A methionine lies at the heart of this site, exposed on a strand with other methionines nearby and charged residues around the rim. The target is a copper-binding protein from Planctomycetota, or possibly one domain of it, and the binder is a nanobody. All structures and binding effects here are computed rather than measured, so they may be mistaken.

Target sequence: MQTSRRLLTLGIILGLGLAAGCQRGPSGKDAKGQSYELKGKVTAVDLKKPAVTLDHQDIPGLMKAMQMEFRVEDAKLLEGIKPGDEVKGELVKEDSGPVITRLQKTVREP

Starting nanobody: EVQLVESGGGVVQPGGSLRLSCVASRIDIKHNQMAWYRQTPGNQRDWLATISPRGGTFYADSVKGRFTVSRDNAKNTVYLQMNSLRPEDTALYYCRDERKEYWGQGTLVTVSS

Predicted structure:
Amino acid sequence: MQTSRRLLTLGIILGLGLAAGCQRGPSGKDAKGQSYELKGKVTAVDLKKPAVTLDHQDIPGLMKAMQMEFRVEDAKLLEGIKPGDEVKGELVKEDSGPVITRLQKTVREP
Amino acid sequence: EVQLVESGGGVVQPGGSLRLSCVASRIDIKHNQMAWYRQTPGNQRDWLATISPRGGTFYADSVKGRFTVSRDNAKNTVYLQMNSLRPEDTALYYCRDERKEYWGQGTLVTVSS
Repeated sequence: MQTSRRLLTLGIILGLGLAAGCQRGPSGKDAKGQSYELKGKVTAVDLKKPAVTLDHQDIPGLMKAMQMEFRVEDAKLLEGIKPGDEVKGELVKEDSGPVITRLQKTVREP
Repeated sequence: EVQLVESGGGVVQPGGSLRLSCVASRIDIKHNQMAWYRQTPGNQRDWLATISPRGGTFYADSVKGRFTVSRDNAKNTVYLQMNSLRPEDTALYYCRDERKEYWGQGTLVTVSS
């Protein structure tokens, strides 16, 4: 993947609930520009893989709404996540497969 | 004993096609997410395609448009149709049950003139 010269890799990305590796911005050597926003309802959590199963909404350019299991990048993303929660997050295609890099609840008001 | 057995590999010229099969025994895969991977010597296995229990599909960019994953739950089988094959597609191809994390034994695909 060729990155353009001046992509200052806005590694300091505030307000995006930032994927780790923000210093690469939307780029990483493995096409991090292929990140996809996802939303859905948690149907299962597996802390050992780690993975989450979601009934997710359409992900434009990627897949239709369906129930699907996704690996998560870090088990810490699953802290406080339970079946039944509505969530949003980011999905990235990696060589090892699709992986969720950001996940957070969307219906909670403290 | 649970087994996933891949077949359909072989030698093919560039531009050719092959269809791989993955037959599961002693496990019913109809409720399980299944996937295909490949591996070249000295490298980790690369993910290629995933198919959900209800038939939704998802592909790595390197194979999207050329490879098609499908399933026949009545035959307890997952398929990988590979078209427009290239020399870089030469690898050992594995099926995996993503829910139970079982791997098949692999089937070799060689693309060379």

Numbering runs sequentially along each chain, not by an antibody scheme. At the start, the nanobody's CDR2 covers target L62, M63, M68 and P98. Its CDR1 meets target M68 and E69, its CDR3 meets target K49, and its framework lies along target K93 and D95 to P98. Every mutation is in the nanobody, and each trial is made on and compared with the current lead, initially this design.

Trial 1. F58 in CDR2 rests against target L62, M63, M68 and P98. True or false: F58->Y would favor predicted binding?

Prediction: False; it would strongly disfavor binding. No reliable binding pose emerges. Tyrosine adds only a hydroxyl, which is probably costly to bury among these nonpolar side chains.

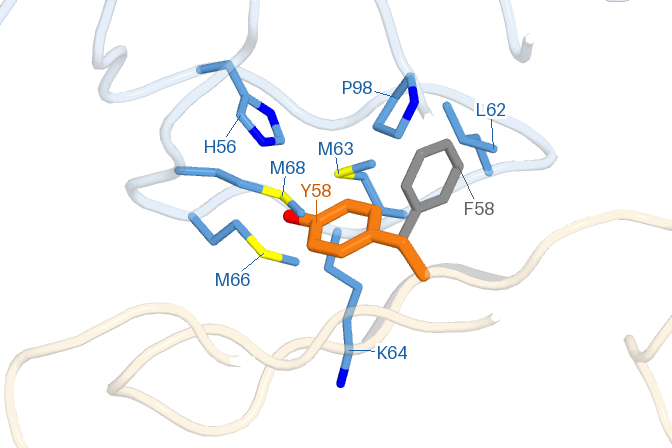
F58->Y near target L62, M63, M68 and P98, with the old side chain gray, the new one orange and the target's residues blue. Here and below, any dashes link polar atoms that lie close in one sampled model; the text counts only contacts that most of the models share.

Trial 2. T57 in CDR2 grazes target M63, and R99 in CDR3 hydrogen-bonds through its backbone to target K49. Is it true that T57->S with R99->K would leave predicted binding unaffected?

Prediction: No, binding would rise, and this becomes the current lead. The pose shifts, S57 brushes target L62, and K99 keeps the backbone bond, which needs no particular side chain. These contacts do not explain the gain, and neither mutation can be credited alone.

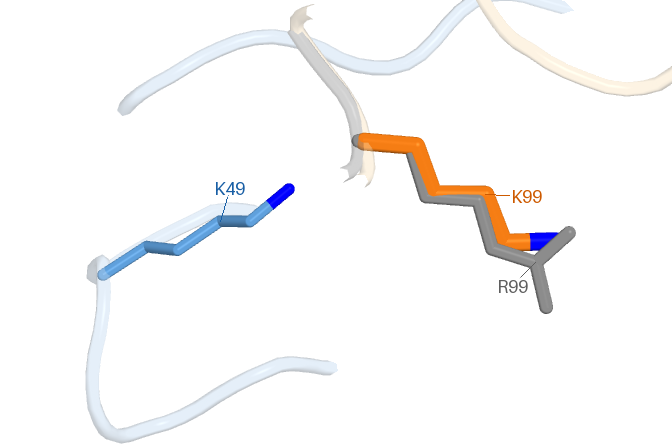
R99->K beside target K49.

Trial 3. S52 in CDR2 lightly touches target M66, Q67 and M68, while the backbone of E98 in CDR3 bonds to target K49. How do S52->Q and E98->S change predicted binding?

Prediction: They erode it severely, leaving no dependable pose. Glutamine may be too long for position 52, or losing a negative charge near the target's lysine may hurt.

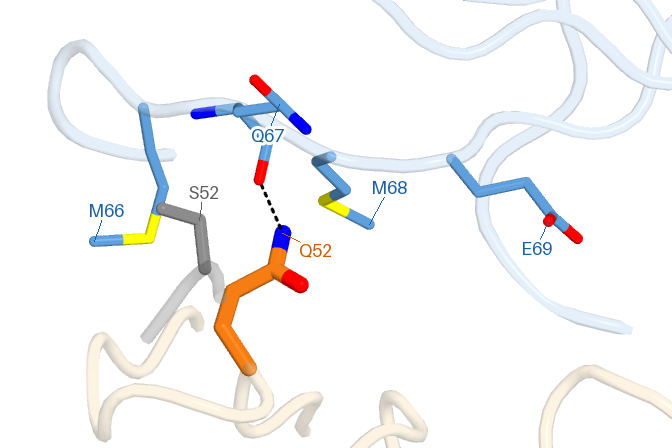
S52->Q near target M66, Q67, M68 and E69.

Trial 4. S52 skims the target's M66 to M68 strand, and F58 covers the nonpolar patch of target L62, M63, M68 and P98. Do S52->I and F58->I improve or worsen predicted binding?

Prediction: Neither; the pair looks about neutral, and the lead stays. In a shifted pose, I52 presses against target M66 and M68, and I58 keeps phenylalanine's partners. An aromatic ring seems dispensable at 58, though a gain at one position could mask a loss at the other.

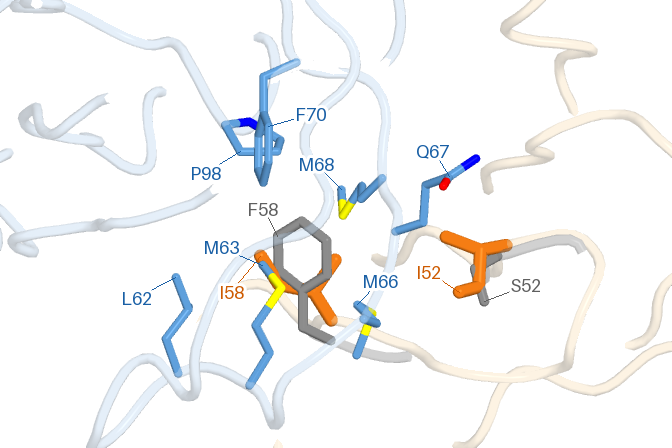
F58->I and S52->I among target L62, M63, M66, M68 and P98.

Trial 5. S52 and its CDR2 neighbor G56 both graze target M66 and M68, and S52 also reaches Q67. True or false: S52->D with G56->A would favor predicted binding?

Prediction: False; binding would suffer greatly, and no convincing pose is found. Aspartate at 52 may bury a charge against methionines without a partner, while alanine may restrict the loop.

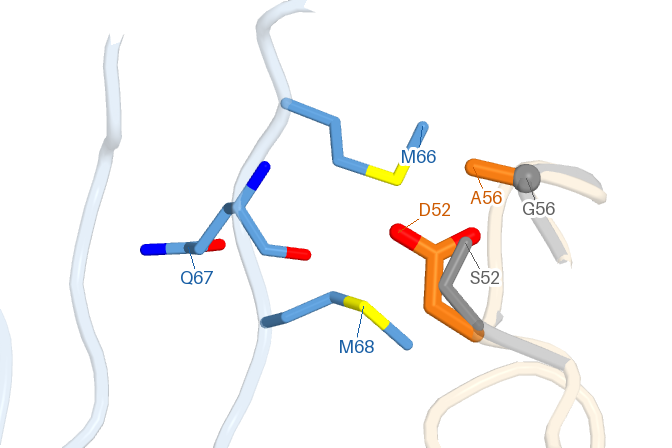
S52->D and G56->A near target M66, Q67 and M68.

Trial 6. G56 makes only glancing contact with target M66 and M68. Is it true that G56->A alone would leave predicted binding unaffected?

Prediction: No, binding would drop. The pose moves and A56 settles against target M66, but that contact evidently does not pay for the change. The loss is smaller than in trial 5, suggesting that aspartate at 52 adds harm of its own.

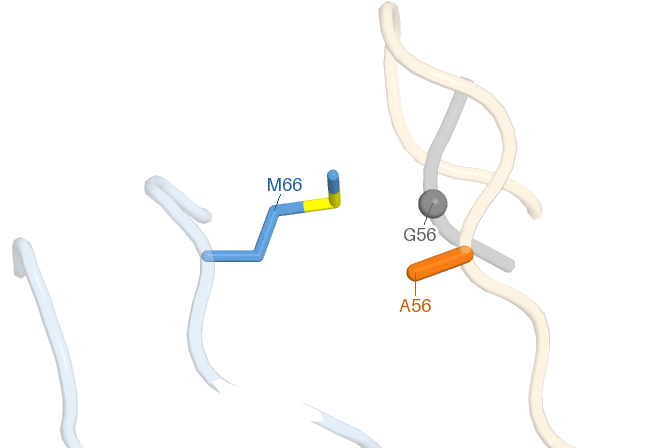
G56->A beside target M66.

Trial 7. I51 in CDR2 has no lasting target contact, G56 brushes target M66 and M68, and K99's backbone bonds to target K49. What do I51->L, G56->P and K99->D do to predicted binding?

Prediction: They erode it sharply, and the complex has no trustworthy pose. Replacing flexible glycine with rigid proline could distort CDR2, but the other mutations may contribute.

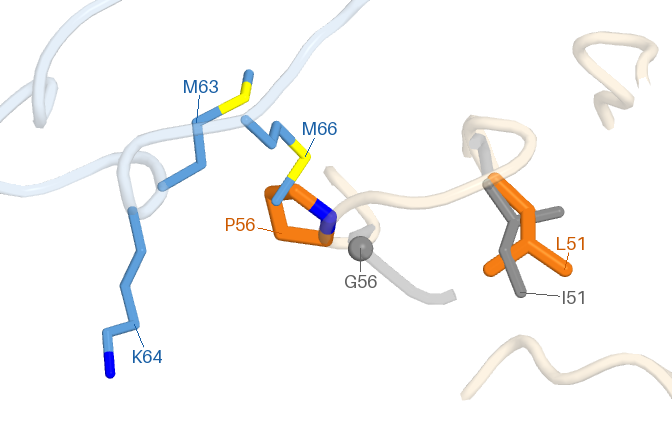
G56->P and I51->L near target M63, K64 and M66.

Trial 8. S52 sits lightly on target M66, Q67 and M68, and F58 lies on the nonpolar patch. Can you tell whether S52->Y with F58->I improves or worsens predicted binding?

Prediction: It worsens it greatly, with no reliable pose. The only difference from the neutral trial 4 is tyrosine instead of isoleucine at 52, so the large ring probably lacks room against the target strand.

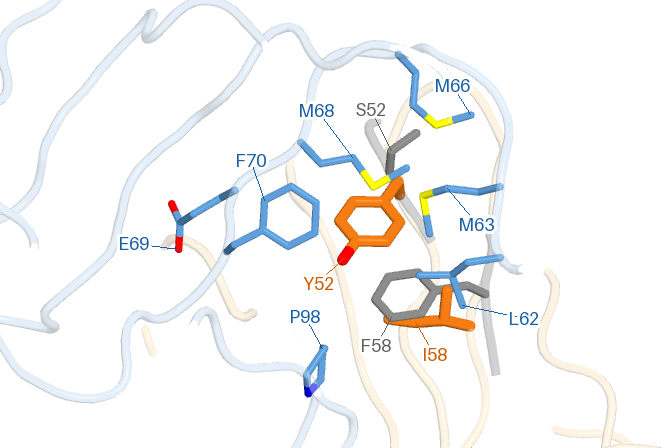
F58->I and S52->Y near target L62, M63, M66, M68 and P98.

Trial 9. I51 makes no consistent target contact, and S52 skims target M66 to M68. True or false: I51->P with S52->N would favor predicted binding?

Prediction: False; it would heavily disfavor binding, and no clear pose remains. Proline removes a backbone hydrogen-bond donor and may disturb the base of CDR2. This pair says little about asparagine itself.

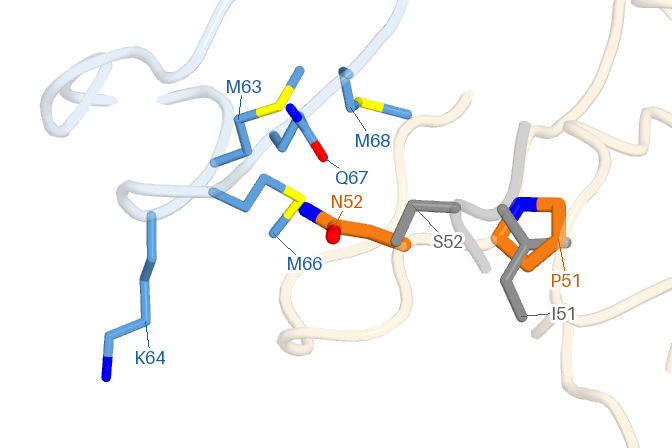
S52->N and I51->P near target M63, M66, Q67 and M68.

Trial 10. F58 covers the nonpolar patch, R96 in CDR3 lies near the similarly charged target R71, and E98's backbone bonds to target K49. Would F58->Y, R96->K and E98->D leave predicted binding unaffected?

Prediction: No, binding would drop. The pose shifts, though each new residue keeps its predecessor's contacts. Nanobody E101 gains a salt bridge to target K49 but also approaches the negative target E69. That repulsion or the tyrosine hydroxyl could account for the loss.

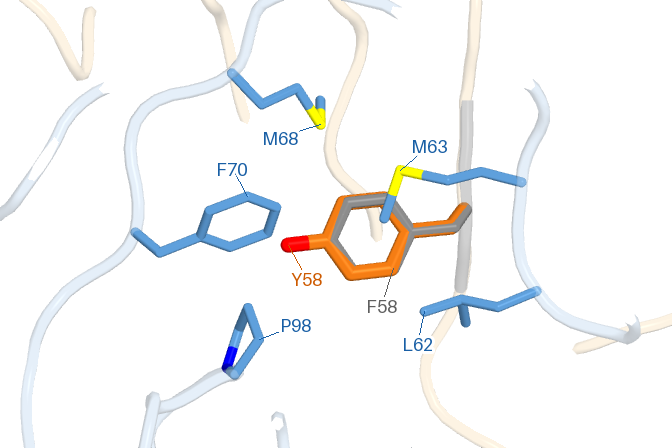
F58->Y among target L62, M63, M68, F70 and P98.

Trial 11. G56 lies at the edge of target M66 and M68, hardly touching them. Explain briefly how G56->R changes predicted binding.

Prediction: It erodes binding severely, and no credible pose results. A long, positive side chain may crowd this edge of the site or be repelled by the target's K64.

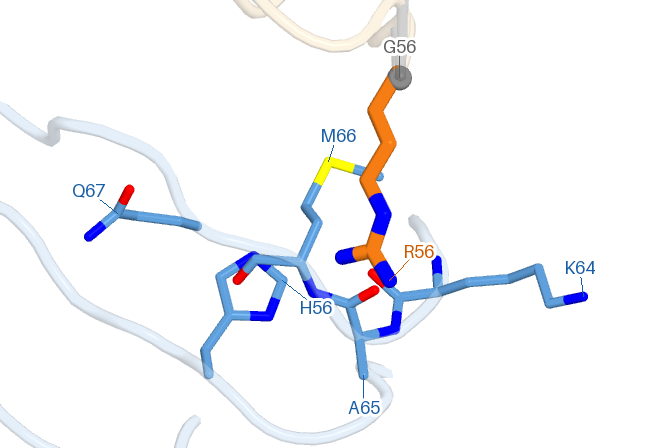
G56->R near target H56, K64, A65, M66 and Q67.

Trial 12. Q33 in CDR1 starts out resting on target M68 and hydrogen-bonding to the backbone of target E69, while G56 grazes target M66 and M68. Do Q33->Y and G56->A improve or worsen predicted binding?

Prediction: They worsen it greatly, leaving no dependable pose. G56->A alone costs less, so tyrosine appears to add damage, probably because it cannot reproduce glutamine's bond.

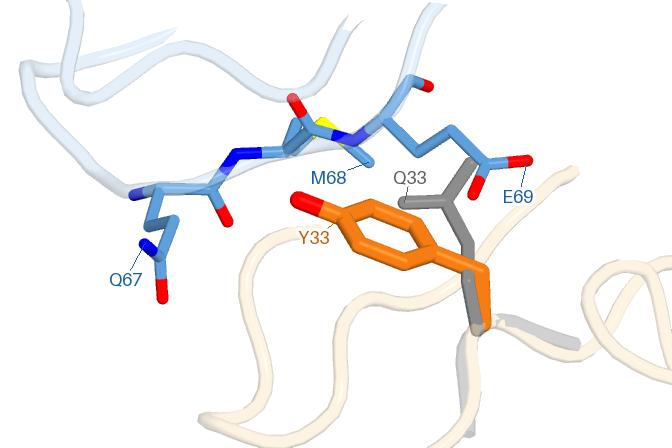
Q33->Y near target Q67, M68 and E69.

Trial 13. Q33 bonds to target E69 beside M68, S57 brushes target L62, and K99's backbone bonds to target K49. True or false: Q33->F, S57->M and K99->R would favor predicted binding?

Prediction: False; binding would fall steeply, with no convincing pose. R99 merely restores the starting residue. Phenylalanine, whose side chain cannot make glutamine's hydrogen bond, is a likelier cause, although M57 is not tested separately.

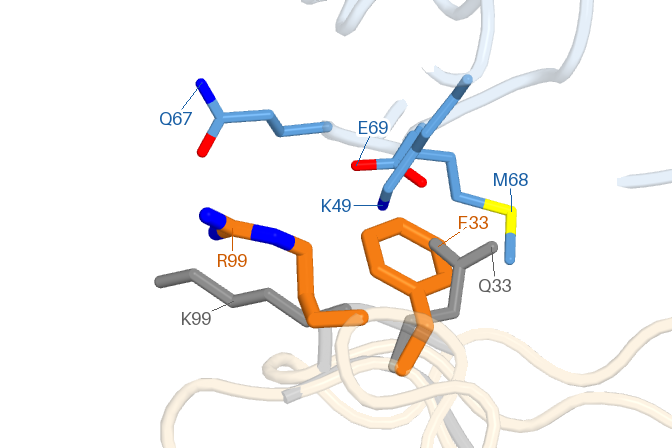
Q33->F and K99->R with target K49, Q67, M68 and E69.

Trial 14. F58 sits on the nonpolar patch, Y59 in CDR2 bonds through its backbone to target K93, and R96 is near target R71. Is it true that F58->Y, Y59->G and R96->A would leave predicted binding unaffected?

Prediction: No, binding would drop sharply, and no reliable pose is found. Any relief from removing the repulsion at 96 is outweighed, perhaps by the hydroxyl at 58 or a loosened backbone at 59.

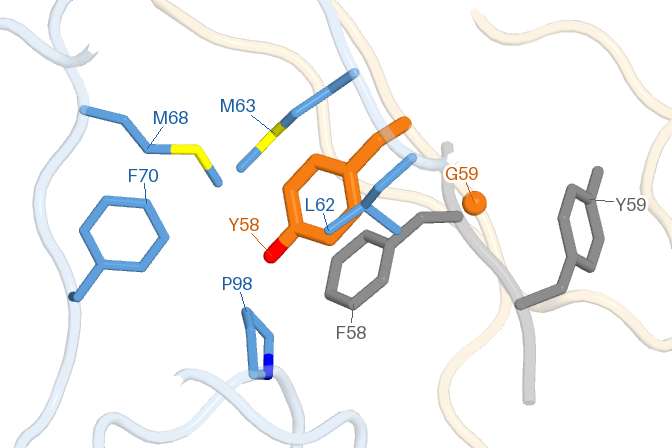
F58->Y and Y59->G near target L62, M63, M68, F70 and P98.

Trial 15. D28 in CDR1 has no persistent target contact, S52 skims target M66 to M68, and F58 covers the nonpolar patch. How do D28->T, S52->N and F58->A change predicted binding?

Prediction: They boost it, giving a new current lead. The pose shifts, N52 hydrogen-bonds to the backbone of target Q67, and A58 touches only target M63. T28 stays off the target. Nanobody Q33 now also leans on target E69, while nanobody K64 nears the like-charged target K93. The smaller residue at 58 may let CDR2 settle where asparagine can reach the strand, but no mutation is isolated.

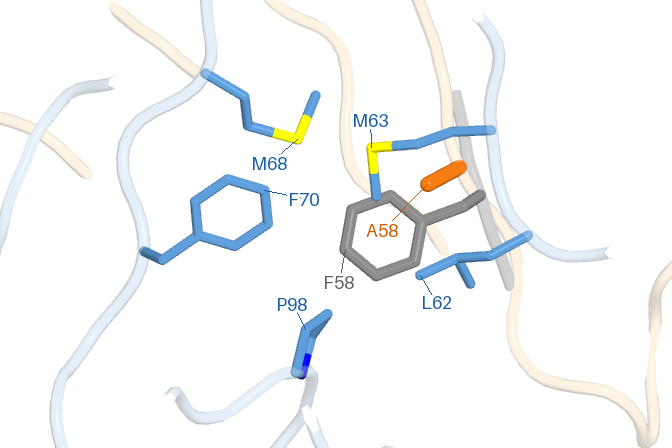
F58->A near target L62, M63, M68, F70 and P98.

Trial 16. Q33 now lies against target E69 and bonds to its backbone. Can you tell whether Q33->L improves or worsens predicted binding?

Prediction: It worsens it greatly, and no trustworthy pose remains. Leucine is similar in size but has no amide, making this the clearest sign that the hydrogen bond matters.

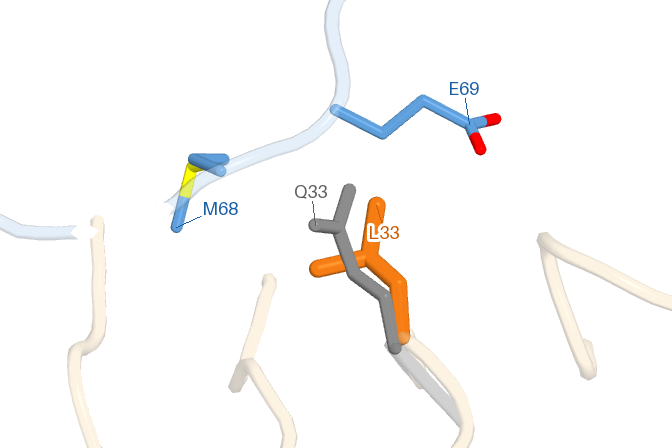
Q33->L beside target M68 and E69.

Trial 17. Q33 holds target E69, G56 grazes target M66 and M68, and A58 touches target M63. True or false: Q33->H, G56->T and A58->L would favor predicted binding?

Prediction: False; they would strongly disfavor it, with no clear pose. Histidine can form hydrogen bonds but may lack glutamine's reach. The added bulk at 56 and 58 could also be responsible.

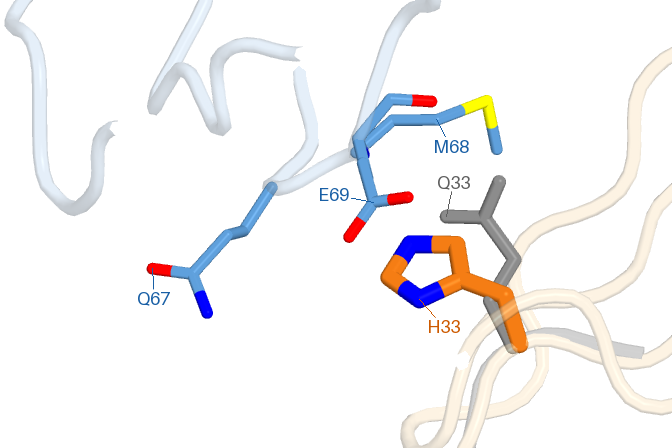
Q33->H near target Q67, M68 and E69.

Trial 18. G56 still only brushes target M66 and M68. Is it true that G56->D would leave predicted binding unaffected?

Prediction: No, binding would rise, and this becomes the current lead. The pose adjusts so that D56 and N52 both rest on target M66, while nanobody K64 loses a bond to the backbone of target G61. Contact with M66 alone cannot explain the gain, since alanine makes it too. Aspartate may suit the loop's turn or the nearby positive charge, and the mutations from trial 15 may also matter.

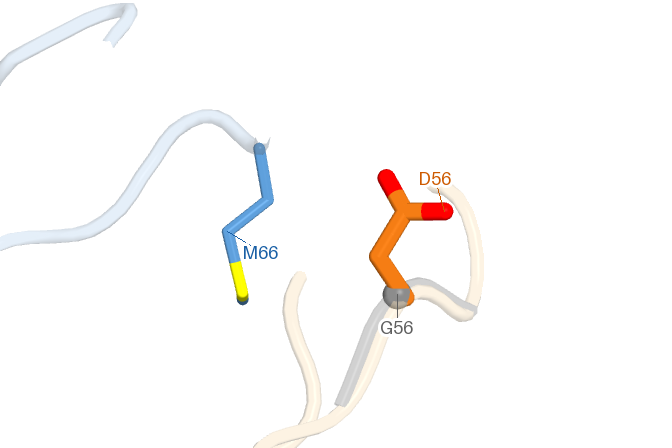
G56->D beside target M66.

Trial 19. In CDR2, T50 rests on target M68, D56 on target M66 and A58 on target M63. What do T50->L, D56->S and A58->L do to predicted binding?

Prediction: They erode it, and the lead stays. In a shifted pose, L50 meets target P98 instead of M68, S56 keeps M66, and L58 reaches L62, M63 and P98. Nanobody W47 and Y59 gain contacts with target K93, but N52 loses its packing on target M66. The leucines may push CDR2 off the methionine strand, or the lost aspartate may be the cost.

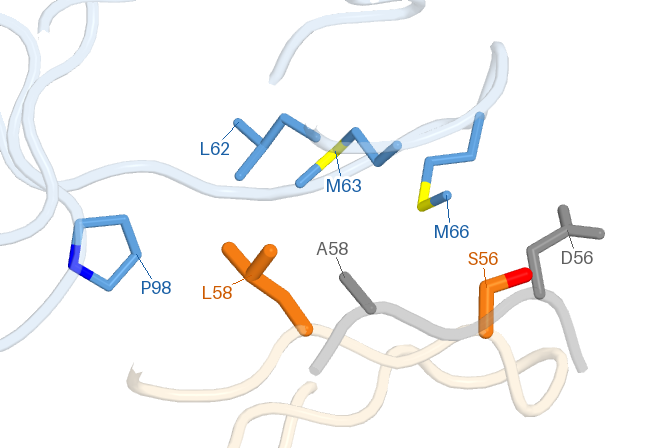
A58->L and D56->S near target L62, M63, M66 and P98.

The best design overall comes from trial 18 and carries D28->T, S52->N, G56->D, T57->S, F58->A and R99->K. It is predicted to bind far better than the start, with a confidently modelled interface.

Final nanobody: EVQLVESGGGVVQPGGSLRLSCVASRITIKHNQMAWYRQTPGNQRDWLATINPRGDSAYADSVKGRFTVSRDNAKNTVYLQMNSLRPEDTALYYCRDEKKEYWGQGTLVTVSS

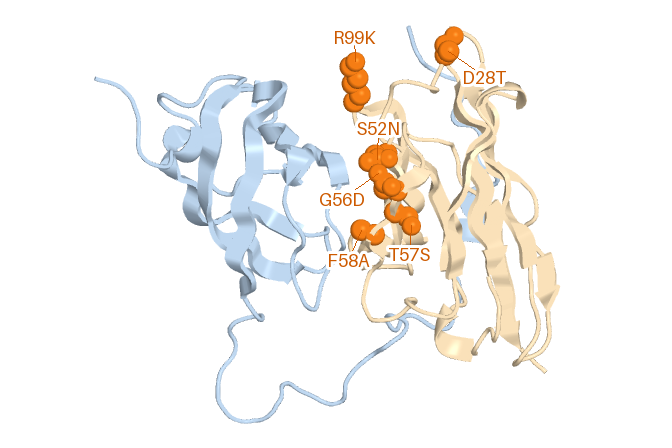
The final complex, with the target pale blue, the nanobody pale orange and side chains that differ from the start shown as orange spheres.

The predictions favor a binder that hydrogen-bonds to the target's exposed strand and meets its methionines with compact side chains. Glutamine at nanobody 33 bonds to the backbone of target E69, and every design replacing it fares far worse. Asparagine at 52 bonds to the backbone of target Q67. T50, D56 and A58 rest on target M68, M66 and M63, respectively, with the support for N52 and A58 coming from a combined change.

Around this core, nanobody W47 lies on target S96 to P98 and pairs backbones with target D95, and nanobody D61 forms a salt bridge with target K93. Nanobody E98, K99 and E101 gather at target K49. These contacts persist from start to finish, though W47, D61 and E101 are never varied.

The predictions argue against tyrosine at 58, a large ring or aspartate at 52, and arginine or alanine at 56, and less directly against proline in CDR2. They favor a close fit along the strand over simply adding hydrophobic contact.